The target is a fungal glutathione transferase.

Target sequence: MPFATKRTTTKTTTRTAADGTVTTTIETTTASTPKPFDITLYLAGTPNGKKASIALEELSQAYGITYNVRSIDFSKVEQKEEWFLKINPNGRIPAIVDHARGDFAVFESGAILLYLAEHYDPEGVLLSKDADERSTAVQWVMWQMGGLGPMQGQAGHFNGAAEKIPYAINRYTDETKRLYSVMERAFSDGREYLAGNKYSIADISSFTWTAYHQFSLGKDFTLEEYPLVNKWLHKIAQRNAVVAGMNVPTKITLLENDFKA

Starting minibinder sequence: MTREELEKEIEEIIEKEENNEKLTKDEEYFLFLYEMIAMMIKSKEGLKEALAEYYEIAEETGRPVAEVMYEKLLEYFFELE

Here is the predicted structure of the unmutated complex.
């Protein structure tokens, strides 16, 4: 049950925002009235969005936190509407609003992972409490945010563009492949996960982008040159929370088939 | 290809997958692109309108509809991510 609604005997209030969004609030007479969910996740089914849904599924399984999914409608350009720009001034997904902490908004997928670990991961399931282990995981998160994501994203853009620009395609494809080789080299020391021998937000942040390699680099691209990355990818894909989070907002058949063997 | 033919092809591919029938590599890729578009658009009617637009672009430019779908997805990924 990915979402929980608190049942009350108190007042229900419905409000319509200028963007047409309808919000329902449930209030009790005995305590401060919480929202029906701890967190609202704003996303589309992109690699960055799925970092957040995977992390929330992991924390839901570990601690029972609840979240609501508000998909951003691509056809309406909702991410540029004023109500969303108040949540994320950059007008992009993912973003979260933490109702349990006064409707505090967080944008940037890496910042969301760090925020969730800070406030919802008391046992260090996704981010170690040891300062050096934490620093190592954060190094990989920042590496992904500044390197793998942007470079793979640009490679996808130029591969898909109607006008083919060979220099741009090669530059971003070669850098994406180099970044995969950085992960391959890291795994060569026998570590189980990207930041060491503990699963963490480092794995989550790079998993979704690595899983989307064919979307970015072409349907015939494979991870055969990166066997340790491929092994890691298949291991992460088997986690119940990763399966659940990758299916937010809906199933992707190609990705699911890639991980069955 | 007409809009009706596109819709029928999509339905046939979905039915094959639901029945655990083996898809060709091209059918898998087409289904992937379709599913990606479907999760970007919240309504079935909006999805139909978008696909009709992509079909018209494909006919006007002489491009495969899958290439137009891929391009539109990447434009939206760039704007959303």
């Amino acid at each position: 049950m990915p979402f929980a609604t608190k049942r009350t005997t108190t007042k229900t209030t419905t409000r319509t925002a200028a963007d047409g969004t309808v919000t329902t609030t449930i209030e009790t007479t005995t305590a401060s009235t919480p929202k029906p969910f701890d967190i609202t996740l704003y996303l589309a089914g992109t690699p960055n969005g799925k970092k957040a849904s995977i992390a929330l599924e992991e924390l839901s399984q570990a601690y029972g936190i609840t979240y609501n999914v508000r998909s951003i409608d691509f056809s309406k350009v909702e991410q540029k509407e004023e109500w969303f720009l108040k949540i994320n001034p950059n007008g992009r997904i993912p973003a979260i609003v933490d109702h349990a902490r006064g409707d505090f908004a967080v944008f940037e997928s890496g910042a969301i992972l760090l925020y969730l670990a800070e406030h919802y991961d008391p046992e260090g399931v996704l981010l170690s409490k040891d300062a050096d282990e934490r620093s190592t995981a954060v190094q990989w998160v920042m590496w992904q945010m500044g390197g793998l994501g942007p470079m793979q994203g640009q490679a996808g853009h130029f591969n898909g563009a109607a006008e083919k620009i060979p220099y741009a395609i090669n530059r971003y494809t070669d850098e994406t492949k180099r970044l995969y080789s950085v992960m391959e080299r890291a795994f060569s020391d026998g570590r189980e996960y990207l930041a060491g021998n503990k699963y963490s937000i480092a794995d989550i942040s790079s998993f979704t982008w690595t899983a989307y390699h064919q979307f970015s680099l072409g349907k015939d691209f494979t991870l055969e040159e990166y066997p340790l990355v491929n092994k890691w990818l298949h291991k992460i894909a088997q986690r119940n929370a990763v399966v659940a989070g990758m299916n937010v907002p809906t199933k992707i058949t190609l990705l699911e088939n890639d991980f069955k063997a | 290809m007409t809009r009706e033919e596109l819709e029928k092809e999509i339905e046939e591919i979905i039915e094959k997958e639901e029945n655990n029938e083996k898809l060709t590599k091209d059918e898998e890729y087409f289904l992937f692109l379709y599913e990606m578009i479907a999760m970007m658009i919240k309504s079935k009617e909006g999805l139909k309108e978008a696909l009709a637009e992509y079909y018209e672009i494909a006919e006007e430019t002489g491009r495969p509809v899958a290439e137009v779908m891929y391009e539109k997805l990447l434009e939206y990924f760039f704007e959303l991510e």

All structures and outcomes here come from computed predictions, not from measurements of binding.

The first variant changes the binder's E to Q at position 17, in helix 1, and L to W at position 74, in helix 4. E17 rests against target T253, and L74 against target G156, G160 and F215. Predicted binding is stronger, and this becomes the working design. Q17 adds a hydrogen bond to target E256, while W74 spreads over target G153, G156, H157, F215 and S216 and hydrogen-bonds to the F215 backbone. The glycines probably leave room for a broad ring, though this variant cannot separate the two mutations.

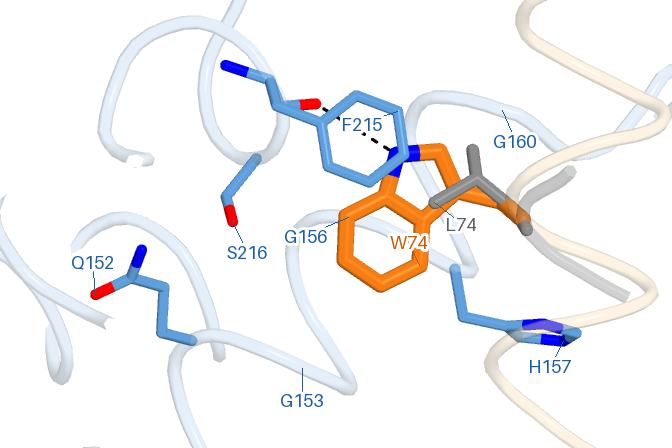
L to W at position 74, with the old side chain gray, the new one orange, and target residues including G156, H157 and F215 blue. Each close-up shows one of several predicted models, with close polar atoms joined by dashes; the description keeps to bonds found in a majority of the models.

Helix 4 next takes E to R at position 71 and L to P at position 73. E71 touches target G160 and A162, and L73 touches target F215. The predicted loss is large, and both mutations are dropped. The new residues keep those neighbours, but helix 2 loses contacts with target F215, P249 and I252. Proline, which lacks a backbone amide hydrogen, may distort helix 4, although the charge reversal could also contribute.

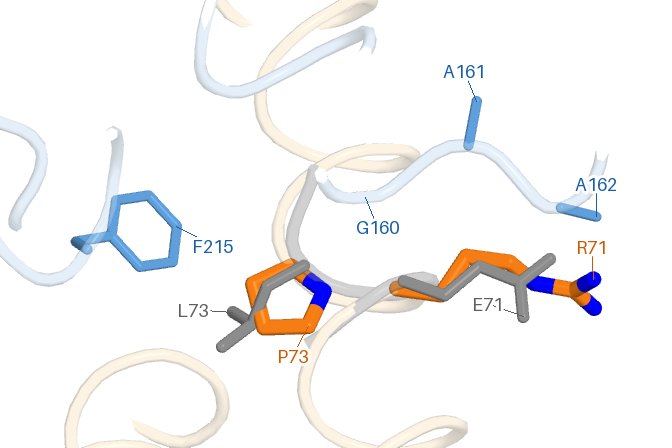
E to R at position 71 and L to P at position 73, with target G160, A162 and F215.

Another variant pairs F to L at position 78 with E to Q at position 81, the binder's C-terminus. F78 lies against target H157, E81 hydrogen-bonds to target T46 and N48, and both backbones bond to target R92. Predicted binding is about the same, so the working design stands. L78 also reaches target G153, and Q81 reaches target W209 while keeping the T46 and N48 bonds, suggesting that these need no side-chain charge.

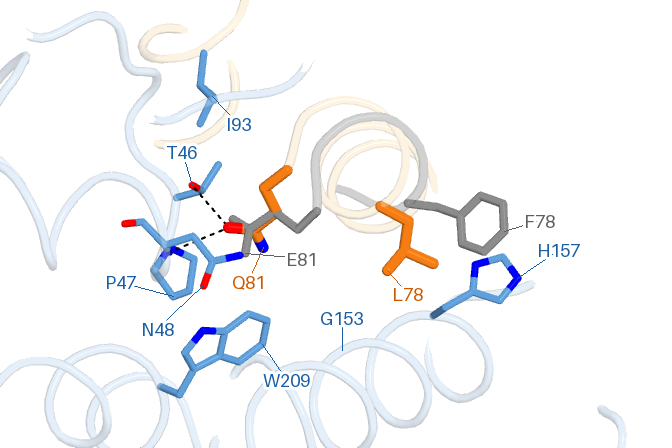
F to L at position 78 and E to Q at position 81, with target T46, N48, H157 and W209.

Q to F at position 17 comes with L to F at position 80, in helix 4. Q17 contacts target T253 and E256, and L80 sits among target F74, Q79 and I93. Predicted binding weakens, and neither is kept. F17 gains target L254 but cannot hydrogen-bond to E256, while F80 trades target I93 for V77. Either the missing bond or a poorer fit of the ring at position 80 could be responsible.

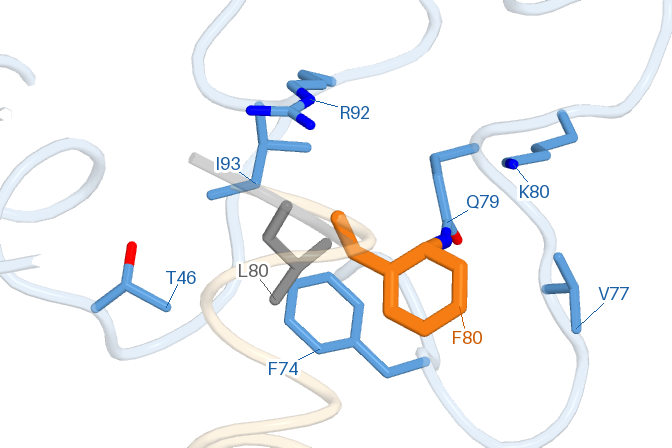
L to F at position 80, with target F74, V77, Q79 and I93.

Y to W at position 70, in helix 4, is tried alone. The tyrosine covers target N159, G160 and F215 and hydrogen-bonds to the F215 backbone. The result is a predicted gain, and W70 joins the working design. It preserves those interactions and extends to target G218, so the larger ring probably helps by covering more surface while still donating a hydrogen bond.

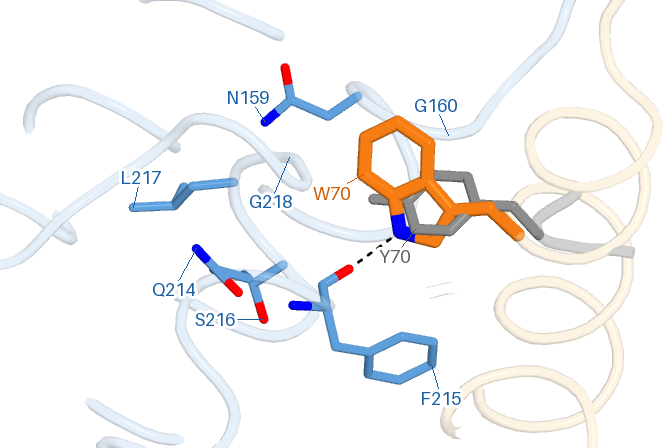
Y to W at position 70, with target N159, G160, F215 and G218.

The next variant combines L to M at position 31 and E to R at position 35, in helix 2, with W to F at position 74 and F to L at position 78. L31 touches target T253, while E35 lies against target I252 and hydrogen-bonds to the side chain and backbone of T253. W74 bonds to the target's F215 backbone, and the F78 backbone to target R92. Predicted binding is much weaker, and all four are discarded. Neither M31 nor R35 holds a lasting contact. Binder F74 loses the hydrogen bond and its contact with target W209, while L78 adds target H157. Arginine cannot accept hydrogen bonds as glutamate does, a plausible cause, but no mutation is isolated.

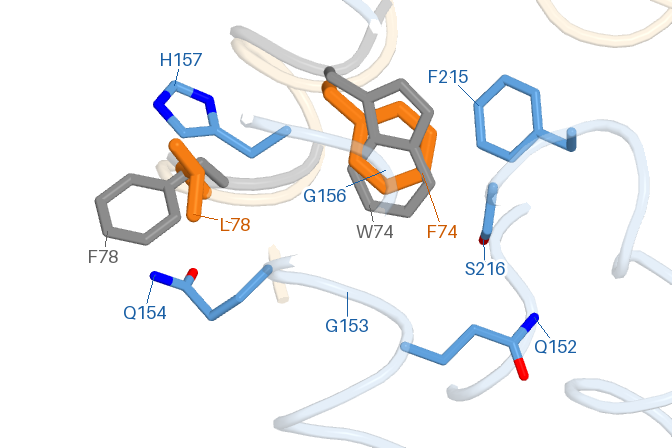
W to F at position 74 and F to L at position 78, with target G153, H157, F215 and S216.

M to Q at position 39, in helix 2, is paired with E to Q at position 71. M39 sits among target G45, K50, P249 and I252, and E71 meets target G160 and A162. The prediction hardly moves, leaving the working design as it is. Q71 keeps the same neighbours, while Q39 hydrogen-bonds to target K50 and the backbones of G45, M246 and T250. These bonds may only repay the cost of taking an amide out of water.

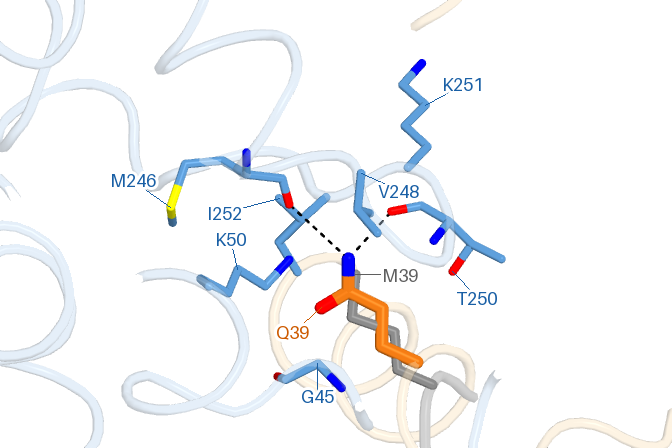
M to Q at position 39, with target G45, K50, M246 and T250.

K to P at position 22 alters a binder loop residue that has no persistent contact with the target. Predicted binding is essentially unchanged, and the mutation is not adopted. Proline also stays clear of the target, and the loop presumably tolerates its rigidity.

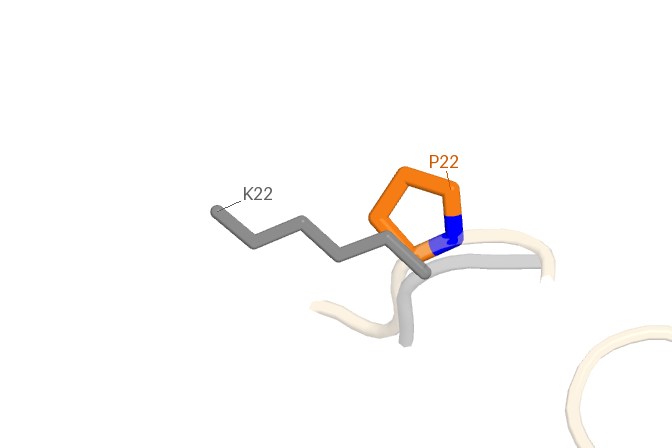
K to P at position 22, with no target residue near enough to draw.

W to L at position 74 restores the starting residue. The tryptophan spans target G153, G156, H157, W209, F215 and S216. A predicted loss follows, so W74 stays. Leucine reaches only target G156 and F215 and makes no bond to the backbone. This single mutation shows that tryptophan itself matters to the prediction, probably through both its breadth and its ring NH.

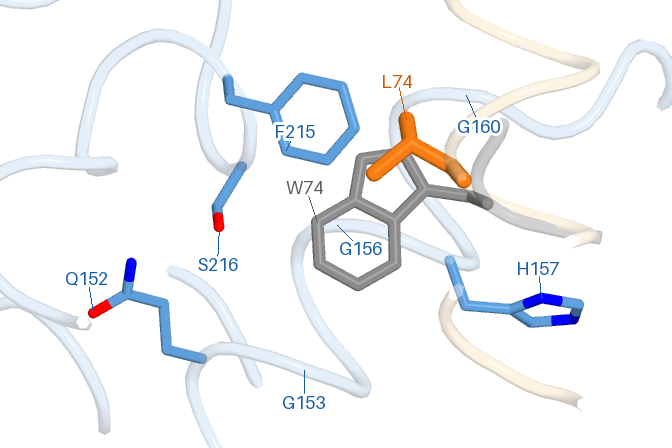
W to L at position 74, with target G153, G156, H157 and F215.

Q to L at position 17 is then combined with E to P at position 35. Q17 hydrogen-bonds to target E256 and N257, and E35 to target T253. Predicted binding falls sharply, and the variant is set aside. L17 only grazes E256, P35 retains just target I252, and the binder shifts, bringing helix 1 against target L255 and F259. Lost hydrogen bonds and a proline within helix 2 are both likely contributors.

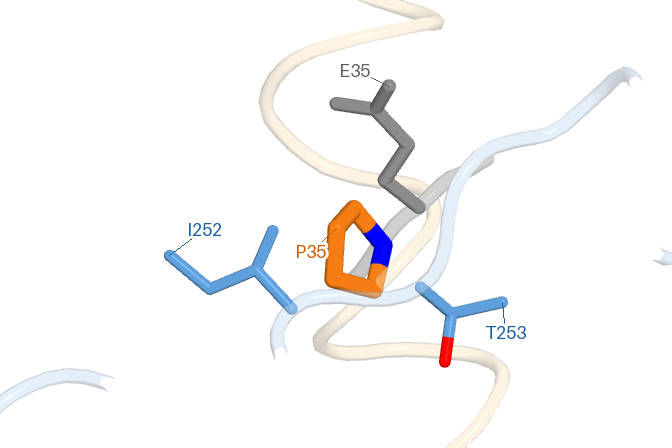
E to P at position 35, with target I252 and T253 and the old binder overlaid on the new pose.

M to Q at position 39 returns, now with F to V at position 77, in helix 4. M39 touches target G45, K50, P249 and I252, and F77 touches target T46, P47 and F215. Predicted binding is stronger, and both enter the working design. Q39 again bonds to target K50 and the G45 and T250 backbones, while V77 keeps only F215 and binder M40 gains target T46. Since the earlier variant with Q39 brings no gain, the smaller residue at 77 may relieve crowding, alone or in concert with Q39. The contacts do not settle this.

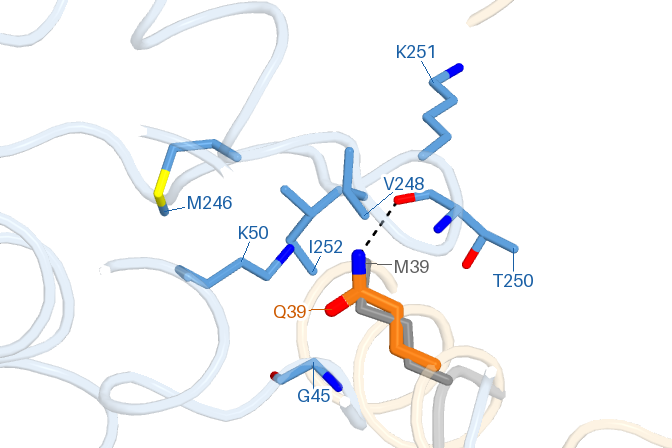
M to Q at position 39, with target G45, K50, T250 and I252.

A further variant makes Y to F at position 29, F to M at position 32 and I to L at position 37, all in helix 2, plus F to L at position 78. Y29 touches target K219 and L255, and F32 touches target Y212, F215, I252 and L255. I37 has no regular target partner, and F78 offers only its backbone bond to target R92. Together they give a predicted gain and are carried forward. F29 lies on target G218 and K219, M32 on target Y212, F215 and L254, and L78 on target G153 and H157, while L37 stays off the interface. Binder K25 also gains a salt bridge to target D220. A better hydrophobic fit is plausible, but no single mutation can be credited.

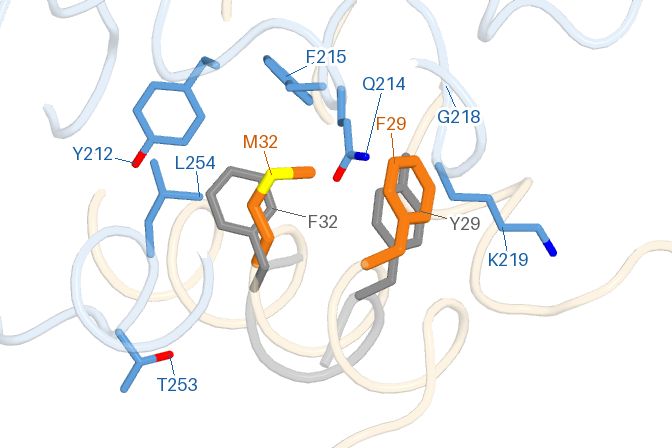
F to M at position 32 and Y to F at position 29, with target Y212, F215, K219 and L254.

E to R at position 28, in helix 2, replaces a negative charge lying near target D258. Predicted binding stays level, and E28 is retained. Arginine forms a salt bridge with D258, which may count for little if water screens the charges.

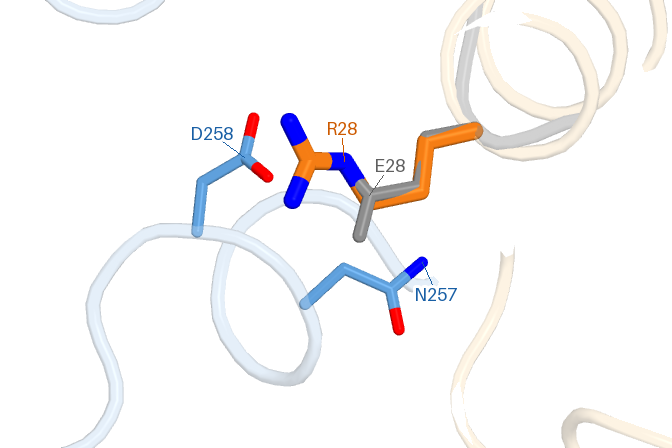
E to R at position 28, with target N257 and D258.

E to D at position 81 shortens a side chain that hydrogen-bonds to target T46 and N48 and touches target I93. There is no clear predicted change, so E81 remains. Aspartate gives up I93 but still bonds to T46 and N48, which probably explains the tolerance.

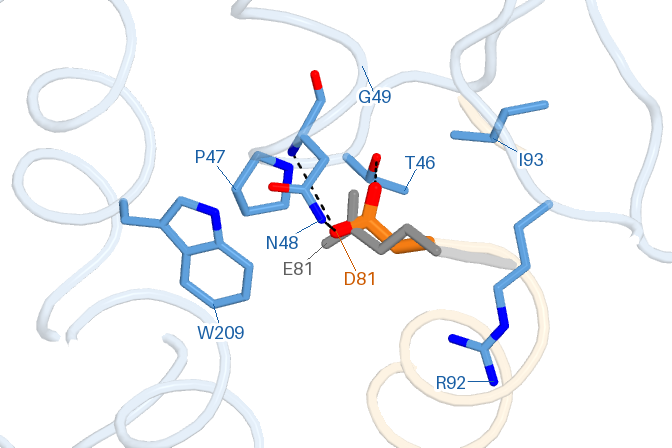
E to D at position 81, with target T46, N48 and I93.

The best design overall differs from the start by Q17, F29, M32, L37, Q39, W70, W74, V77 and L78. Its predicted binding is far stronger, and its interface is modelled with confidence.

Final sequence: MTREELEKEIEEIIEKQENNEKLTKDEEFFLMLYEMLAQMIKSKEGLKEALAEYYEIAEETGRPVAEVMWEKLWEYVLELE

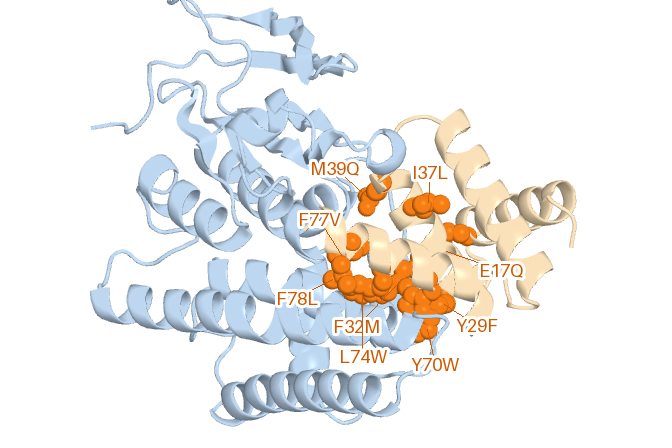
The final complex, with the target pale blue, the binder pale orange and the mutated side chains as orange spheres.

The predictions favor a binder whose helices 2 and 4 close around target F215. The clearest preference is for tryptophan at binder positions 70 and 74, covering glycine-rich surface and bonding to the F215 backbone. Nonpolar side chains at binder positions 29, 32, 73, 77, 78 and 80 support them, with valine at 77 and leucine at 80, though this evidence comes from combined mutations.

The favored polar residues on the binder are glutamate at 35 for target T253, glutamine at 17 for target E256 and N257, and, alongside V77, glutamine at 39 for target K50 and nearby backbone. Binder position 81 accepts an acid or an amide, and a salt bridge from position 28 adds no evident benefit. The predictions argue against shrinking binder W74 and, less directly, against prolines within the interface helices or giving up the hydrogen bonds at positions 17 and 35.